Designing an antibody Fv against a Planctomycetia transaminase

The target was adenosylmethionine--8-amino-7-oxononanoate transaminase from Planctomycetia, and the sequence used may represent just one domain of it. The site combined a hydrophobic helical patch with neighboring strands and acidic loops.

Target sequence: MAAKLVGSITAISESGDLISDISHDQLADAPRDEKTTITCDEHRTLGIYPADHQQPEMTYVAVMGGSGFLELCIVGESAAAFLGIRPGAKVEISW

Starting Fv: VH: QVQLQESGPGLVKPSETLSLTCTVSGFSVTDSANHWVRQAPGKGLEWLGVIFRSGRTHYNTPFTSRLTISVDTSKNQFSLKLSSVTAADTAVYYCARMKGMVFRHWGQGTLVTVSS VL: EIVLTQSPDFQSVTPKEKVTITCRASQSVIFYLHWYQQKPDQSPKLLIKHADTLESGIPSRFSGSGSGTDFTLTINSLEAEDAATYYCQQSKTLPLTFGQGTKLEIK

All structures were modelled, so every effect on binding described here is a prediction and not a measurement. Binder residues carry HC or LC for the heavy or light chain, and unprefixed residues belong to the target. Numbering is sequential along each chain and follows no antibody scheme.

In the starting model, the third HC loop lay against Phe82 and Leu83, while HC Arg56 formed salt bridges with Glu57 and Glu77. The LC covered the stretch from Glu42 to Leu46, and both chains touched Met58. Each trial was made from, and compared with, the best design at that point, called the parent sequence.

1. Glutamate in place of HC Arg53 left predicted affinity about the same. The arginine had rested against Ala81, whereas the glutamate sat near the like-charged Glu77. A new hydrogen bond from HC Ser54 to Glu77, and contact between HC Ala33 and Phe82, may have offset the repulsion. The replacement was not kept.

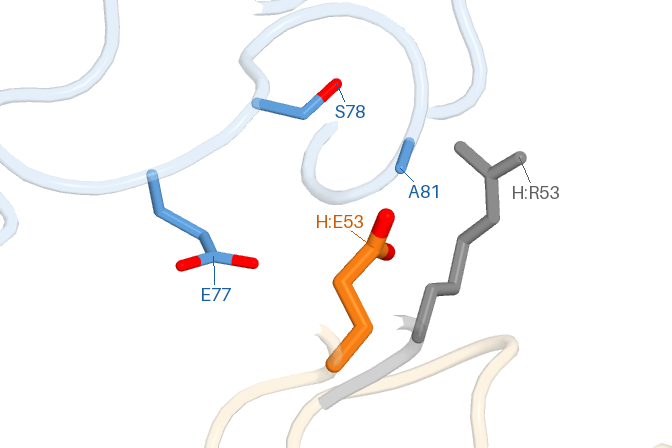
Glutamate in place of HC Arg53 near Glu77 and Ala81, with the old side chain gray, the new one orange and target residues blue. Throughout, dashed lines are the polar contacts of just the one model drawn; some don't hold up in repeat predictions, and the text doesn't count them.

2. Arginine in place of LC Asp52 was disfavored by the calculation. The aspartate, in the second LC loop, had made a salt bridge with Arg44. The variant could not be placed reliably, but setting one positive charge opposite another was a plausible cause.

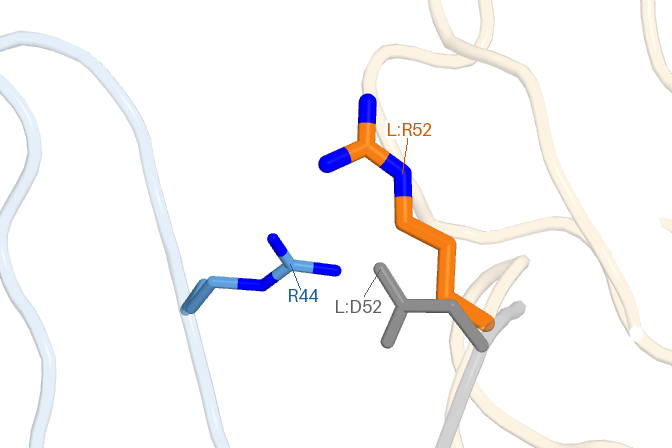
Arginine in place of LC Asp52, shown with Arg44.

3. With tryptophan in place of LC Tyr32 and asparagine in place of LC Lys49, predicted affinity fell sharply. The tyrosine had hydrogen-bonded to the Arg44 backbone and leaned on Tyr60, while the lysine, a framework residue, had formed a salt bridge with Glu42. No dependable model of the complex emerged, and the blame could not be divided between the replacements.

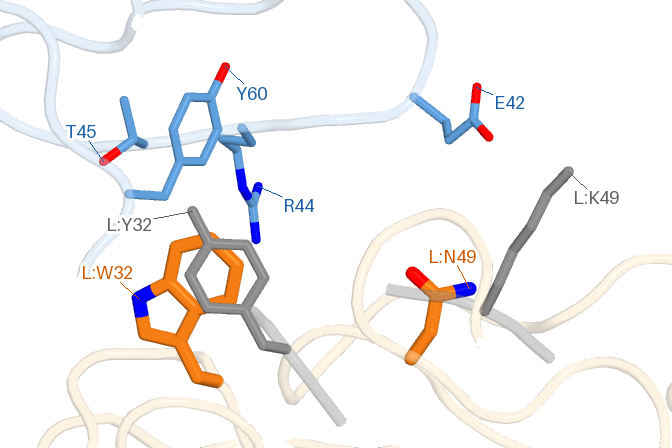
Tryptophan in place of LC Tyr32 and asparagine in place of LC Lys49, with Glu42, Arg44 and Tyr60.

4. Arginine in place of LC Tyr32, together with asparagine in place of LC Asp52, was expected to hurt. The arginine stayed against Tyr60 and hydrogen-bonded to its backbone and to Thr45, but the bond to the Arg44 backbone was gone. The asparagine reduced the Arg44 salt bridge to a neutral hydrogen bond. Those losses may have outweighed the new contacts.

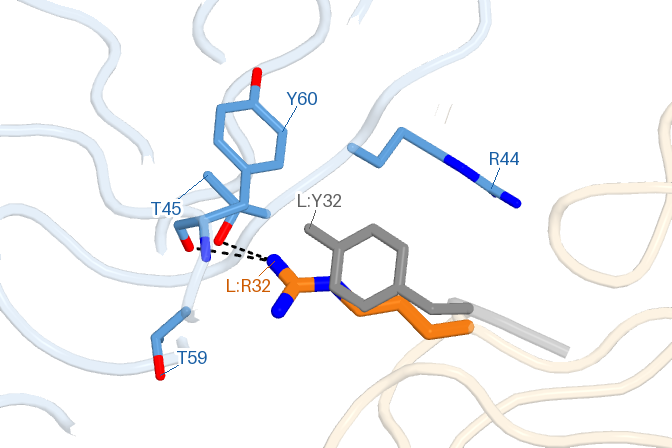
Arginine in place of LC Tyr32, with Arg44, Thr45 and Tyr60.

5. Predicted affinity fell with aspartate in place of LC Phe31. This ring in the first LC loop had lain across Arg44 and Leu46. Although an acid might seem a natural partner for Arg44, a short carboxylate is a poor cover for leucine or the aliphatic stem of arginine. That explanation remained an inference, since the variant's position on the target was uncertain.

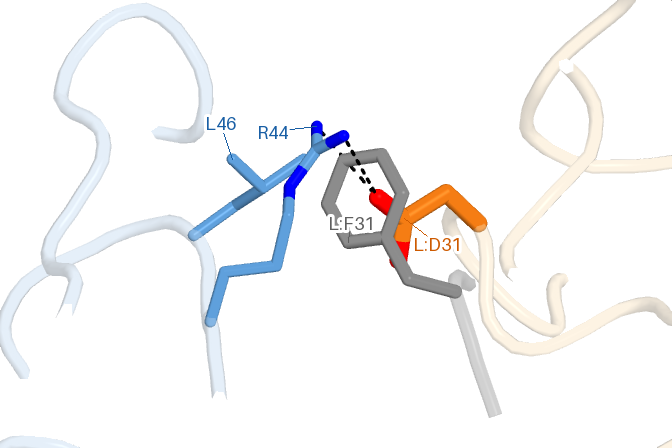
Aspartate in place of LC Phe31, with Arg44 and Leu46.

6. The calculation disfavored phenylalanine in place of HC Met98 combined with tryptophan in place of HC Met101. Both methionines had touched Phe82, and HC Met101 also met Leu83. The rings kept these contacts and reached Met58, with the tryptophan extending to Tyr60 and Ile74. The broader packing did not explain the result, though crowding in the third HC loop was possible.

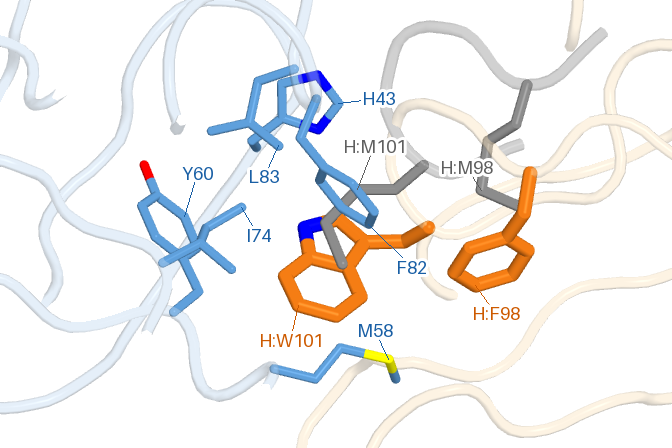
Phenylalanine in place of HC Met98 and tryptophan in place of HC Met101, with Met58, Tyr60, Ile74, Phe82 and Leu83.

7. Predicted affinity rose with glutamine in place of LC Tyr32. The glutamine only grazed Tyr60 and, in this model, lacked the tyrosine's bond to the Arg44 backbone. Elsewhere, LC Ile30 gained contact with Thr45 and HC Ala33 with Phe82, so a smaller neutral side chain may have let the surrounding interface settle. This variant became the parent sequence.

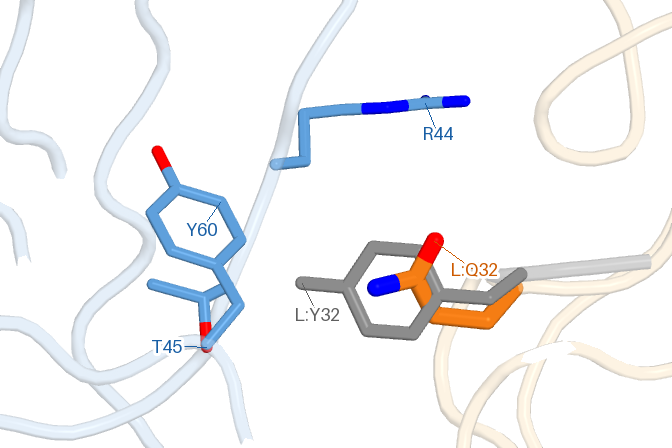
Glutamine in place of LC Tyr32, with Arg44, Thr45 and Tyr60.

8. Lysine in place of HC Ser54, with tryptophan in place of LC Gln32, was strongly disfavored by the calculation. The old residues had only brushed Glu77 and Tyr60, respectively, and the new complex was too uncertain to interpret. Tryptophan at this position had also featured in trial 3, suggesting limited room, although neither trial isolated it.

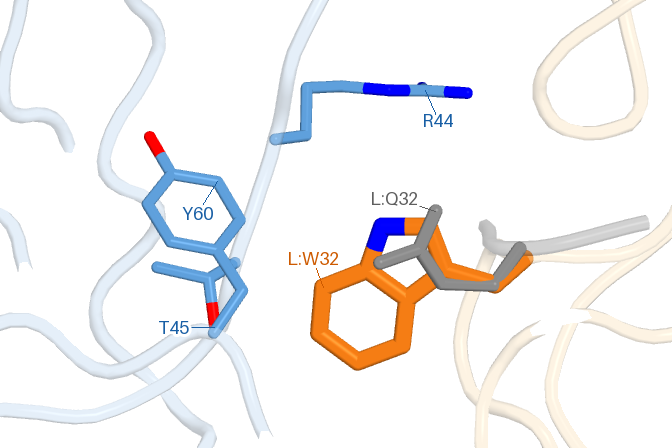
Tryptophan in place of LC Gln32, with Arg44, Thr45 and Tyr60.

9. Isoleucine in place of HC Phe52, along with tryptophan in place of HC Met101, was expected to hurt. The isoleucine gave up Met58 for Ala81, the tryptophan added His43 and Tyr60, and the Fv shifted on the target. HC Asp31 gained a salt bridge with Arg86, but HC Arg53 came close to that same positive charge, and HC Gly100 lost its backbone hydrogen bond with Phe82. The rearrangement apparently cost more than it returned.

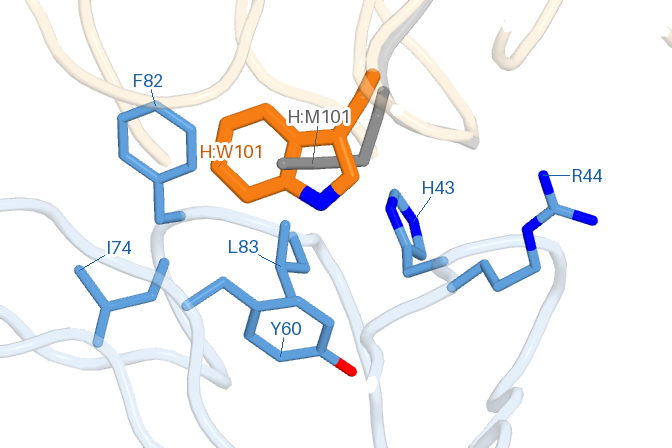
Tryptophan in place of HC Met101, with the old binder laid onto the new pose beside His43, Tyr60, Phe82 and Leu83.

10. Phenylalanine in place of LC Leu94 lowered predicted affinity. The leucine, in the third LC loop, had sat against Met58, and the ring kept that contact while adding Glu57. The contacts offered no clear cause, though a larger nonpolar group may have been a poor neighbor for the carboxylate.

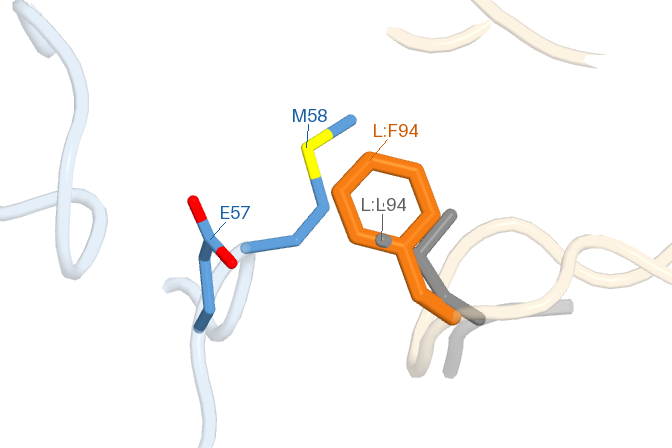
Phenylalanine in place of LC Leu94, with Glu57 and Met58.

11. Asparagine in place of both HC Arg104 and LC Lys49 was expected to hurt considerably. In the parent sequence, the arginine only skimmed Glu42, while the lysine formed a salt bridge with it. Afterward, HC Asn104 had no consistent target contact and LC Asn49 scarcely reached Glu42. Removing both positive charges from around this acid was the likely cost.

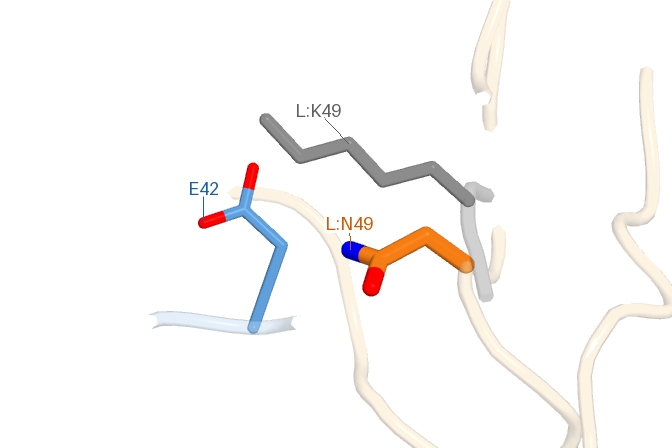
Asparagine in place of LC Lys49, shown with Glu42.

12. Glutamine in place of HC Phe52, paired with asparagine in place of LC Asp52, was disfavored by the calculation. The glutamine stayed against Met58 and Glu77 and hydrogen-bonded to the latter, but lost the ring's contact with Phe82. The asparagine again traded the Arg44 salt bridge for a hydrogen bond. Either loss could have been responsible.

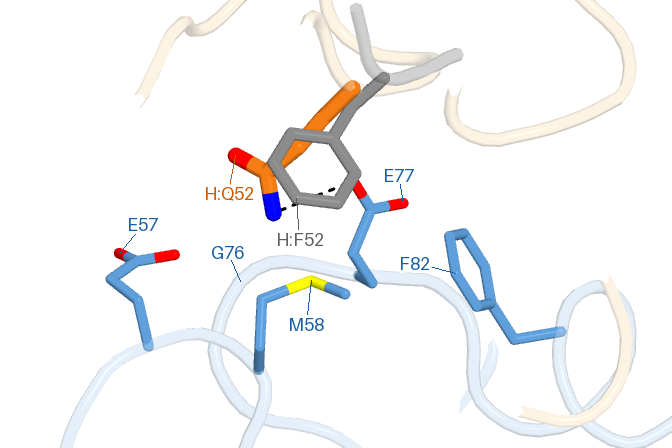
Glutamine in place of HC Phe52, with Met58, Glu77 and Phe82.

13. Predicted affinity fell steeply with alanine in place of HC Gly100 and threonine in place of LC Asp52. The alanine preserved the backbone bond with Phe82 and touched Leu83, and HC Met101 gained its own backbone bond with Phe82. The threonine hydrogen-bonded to Arg44 but could not pair with its charge. That loss, or strain in a loop deprived of glycine, may have dominated.

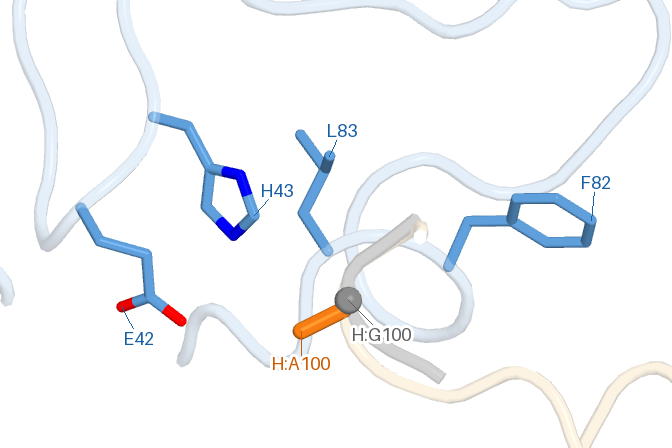
Alanine in place of HC Gly100, with Phe82 and Leu83.

14. Predicted affinity rose steeply with leucine in place of both HC Arg53 and HC Met101. Where the arginine had met only Ala81, HC Leu53 covered Ala81 and Phe82. HC Leu101 kept the methionine's contacts with Phe82 and Leu83, though not with Ile74. Compact nonpolar side chains seemed to suit this helical patch, but neither replacement was tested alone. Both entered the parent sequence.

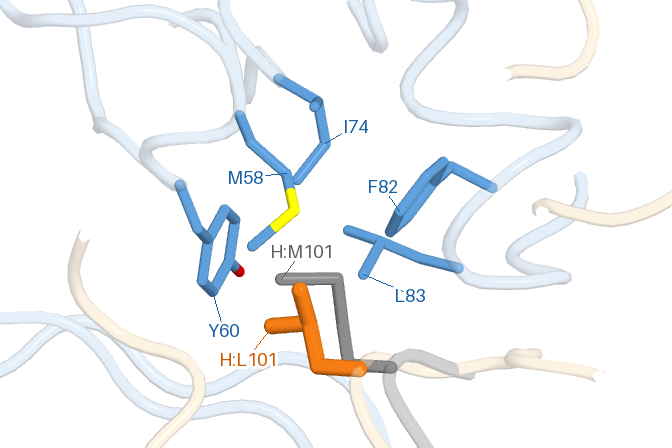
Leucine in place of HC Met101, with Ile74, Phe82 and Leu83.

15. Arginine in place of LC His50 was expected to hurt. The histidine had hydrogen-bonded to Glu42, whereas the arginine made a salt bridge with it, bonded to its backbone and touched His43. However, LC Lys49 no longer packed against Glu42, HC Met98 left Phe82, and LC Gln32 lost a bond to the Arg44 backbone that was present in the parent's model. The longer side chain may have made its contacts at the expense of others.

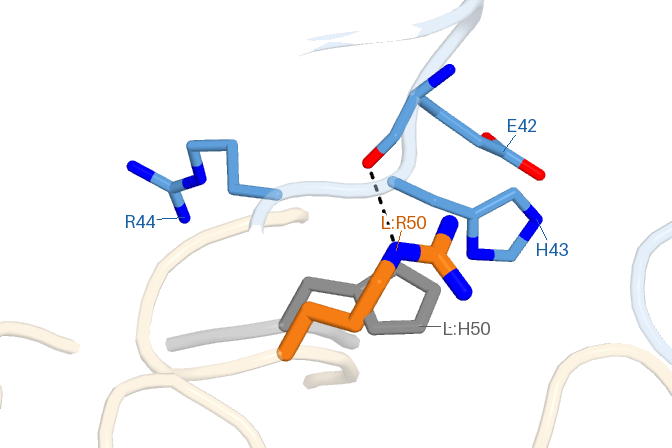
Arginine in place of LC His50, with Glu42, His43 and Arg44.

16. The calculation favored asparagine in place of HC Ala33 combined with histidine in place of LC Lys92. The asparagine stayed against Phe82, and LC His92 made a backbone hydrogen bond to Thr59, which the lysine had hardly reached. HC Met98 and LC Leu96 closed onto Met58, while HC Met98 and HC Leu101 lost contact with Phe82. The new bond and fuller coverage of Met58 could explain the gain, and the pair was carried forward.

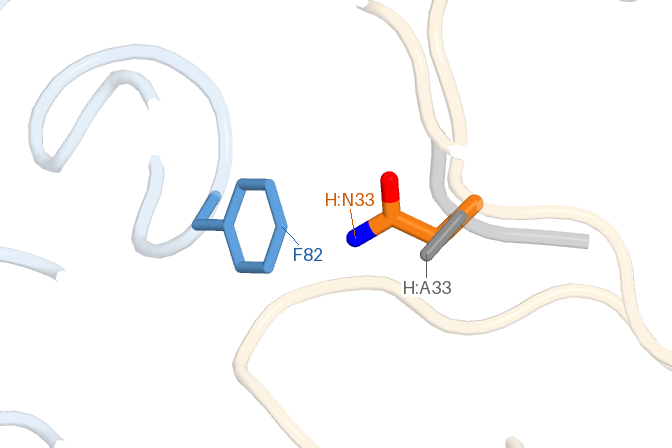
Asparagine in place of HC Ala33, shown with Phe82.

17. With alanine in place of LC Leu94, predicted affinity fell. The leucine had pressed against Met58, but the methyl group made only marginal contact with it and Glu57. New packing of LC Thr93 on Pro56 and HC Leu101 on Phe82 apparently did not compensate. Together with trial 10, this suggested a preference for a medium-sized nonpolar side chain.

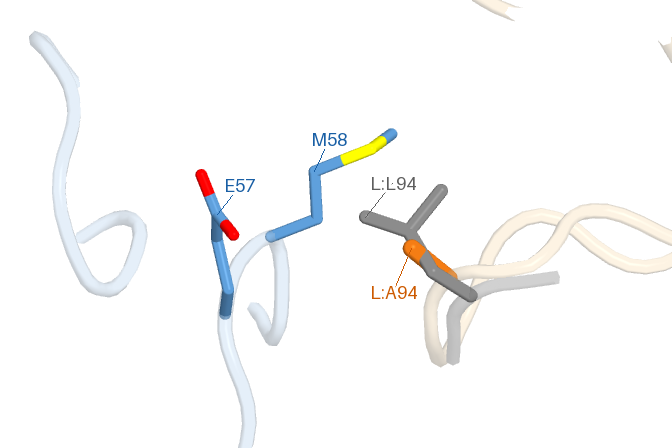
Alanine in place of LC Leu94, with Glu57 and Met58.

18. Tyrosine in place of LC Phe31, with asparagine in place of LC Lys49, was disfavored by the calculation. The tyrosine covered Arg44 and Leu46 as the phenylalanine had. The asparagine, however, made no lasting target contact, so Glu42 lost its salt bridge, and its hydrogen bond with LC His50 also disappeared. The contacts pointed toward the missing lysine, although a cost from the added hydroxyl could not be excluded.

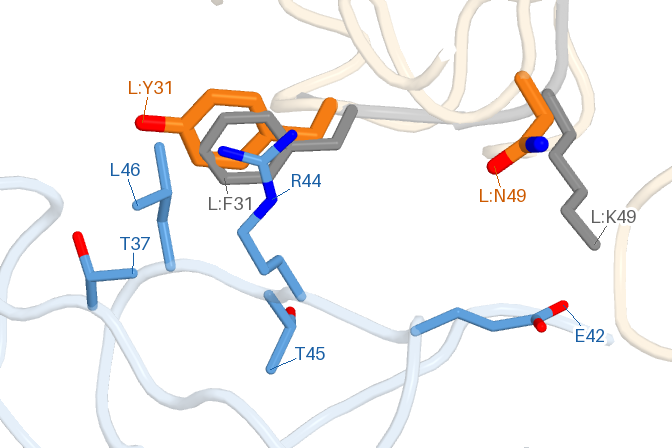
Tyrosine in place of LC Phe31 and asparagine in place of LC Lys49, with Glu42, Arg44 and Leu46.

The best design was that of trial 16, carrying the replacements HC Asn33, HC Leu53, HC Leu101, LC Gln32 and LC His92. Its predicted affinity was far above that of the starting Fv, and its interface was modelled with confidence.

Final Fv: VH: QVQLQESGPGLVKPSETLSLTCTVSGFSVTDSNNHWVRQAPGKGLEWLGVIFLSGRTHYNTPFTSRLTISVDTSKNQFSLKLSSVTAADTAVYYCARMKGLVFRHWGQGTLVTVSS VL: EIVLTQSPDFQSVTPKEKVTITCRASQSVIFQLHWYQQKPDQSPKLLIKHADTLESGIPSRFSGSGSGTDFTLTINSLEAEDAATYYCQQSHTLPLTFGQGTKLEIK

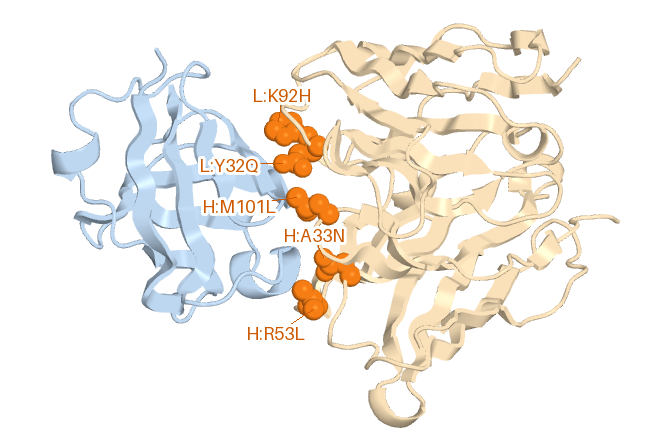
The whole final complex, with the target pale blue, the binder pale orange and side chains that differ from the start as orange spheres.

On the helical patch from Ala81 to Leu83, the predictions favored moderate nonpolar bulk, supplied by HC Leu53 and HC Leu101, with HC Gly100 bonding to the Phe82 backbone. They also favored keeping the aromatic HC Phe52 between Met58 and Phe82, and surrounding Met58 with the nonpolar HC Met98, LC Leu94 and LC Leu96. Along the strands, the preferred residues were the aromatic LC Phe31 over Arg44 and Leu46, the modest, neutral LC Gln32 by the Arg44 backbone, and LC His92 at Thr59.

Around that packing, the favored designs matched the target's charges, with LC Asp52 against Arg44, LC Lys49 and the hydrogen-bonding LC His50 at Glu42, and the unvaried HC Arg56 between Glu57 and Glu77. The predictions argued against reversing the charge of LC Asp52, swapping LC Phe31 for an acid or LC His50 for arginine, and enlarging or shrinking LC Leu94. Paired replacements also cautioned against neutralizing LC Lys49 or LC Asp52, and against tryptophan at LC position 32 or HC position 101, even where it touched more of the target.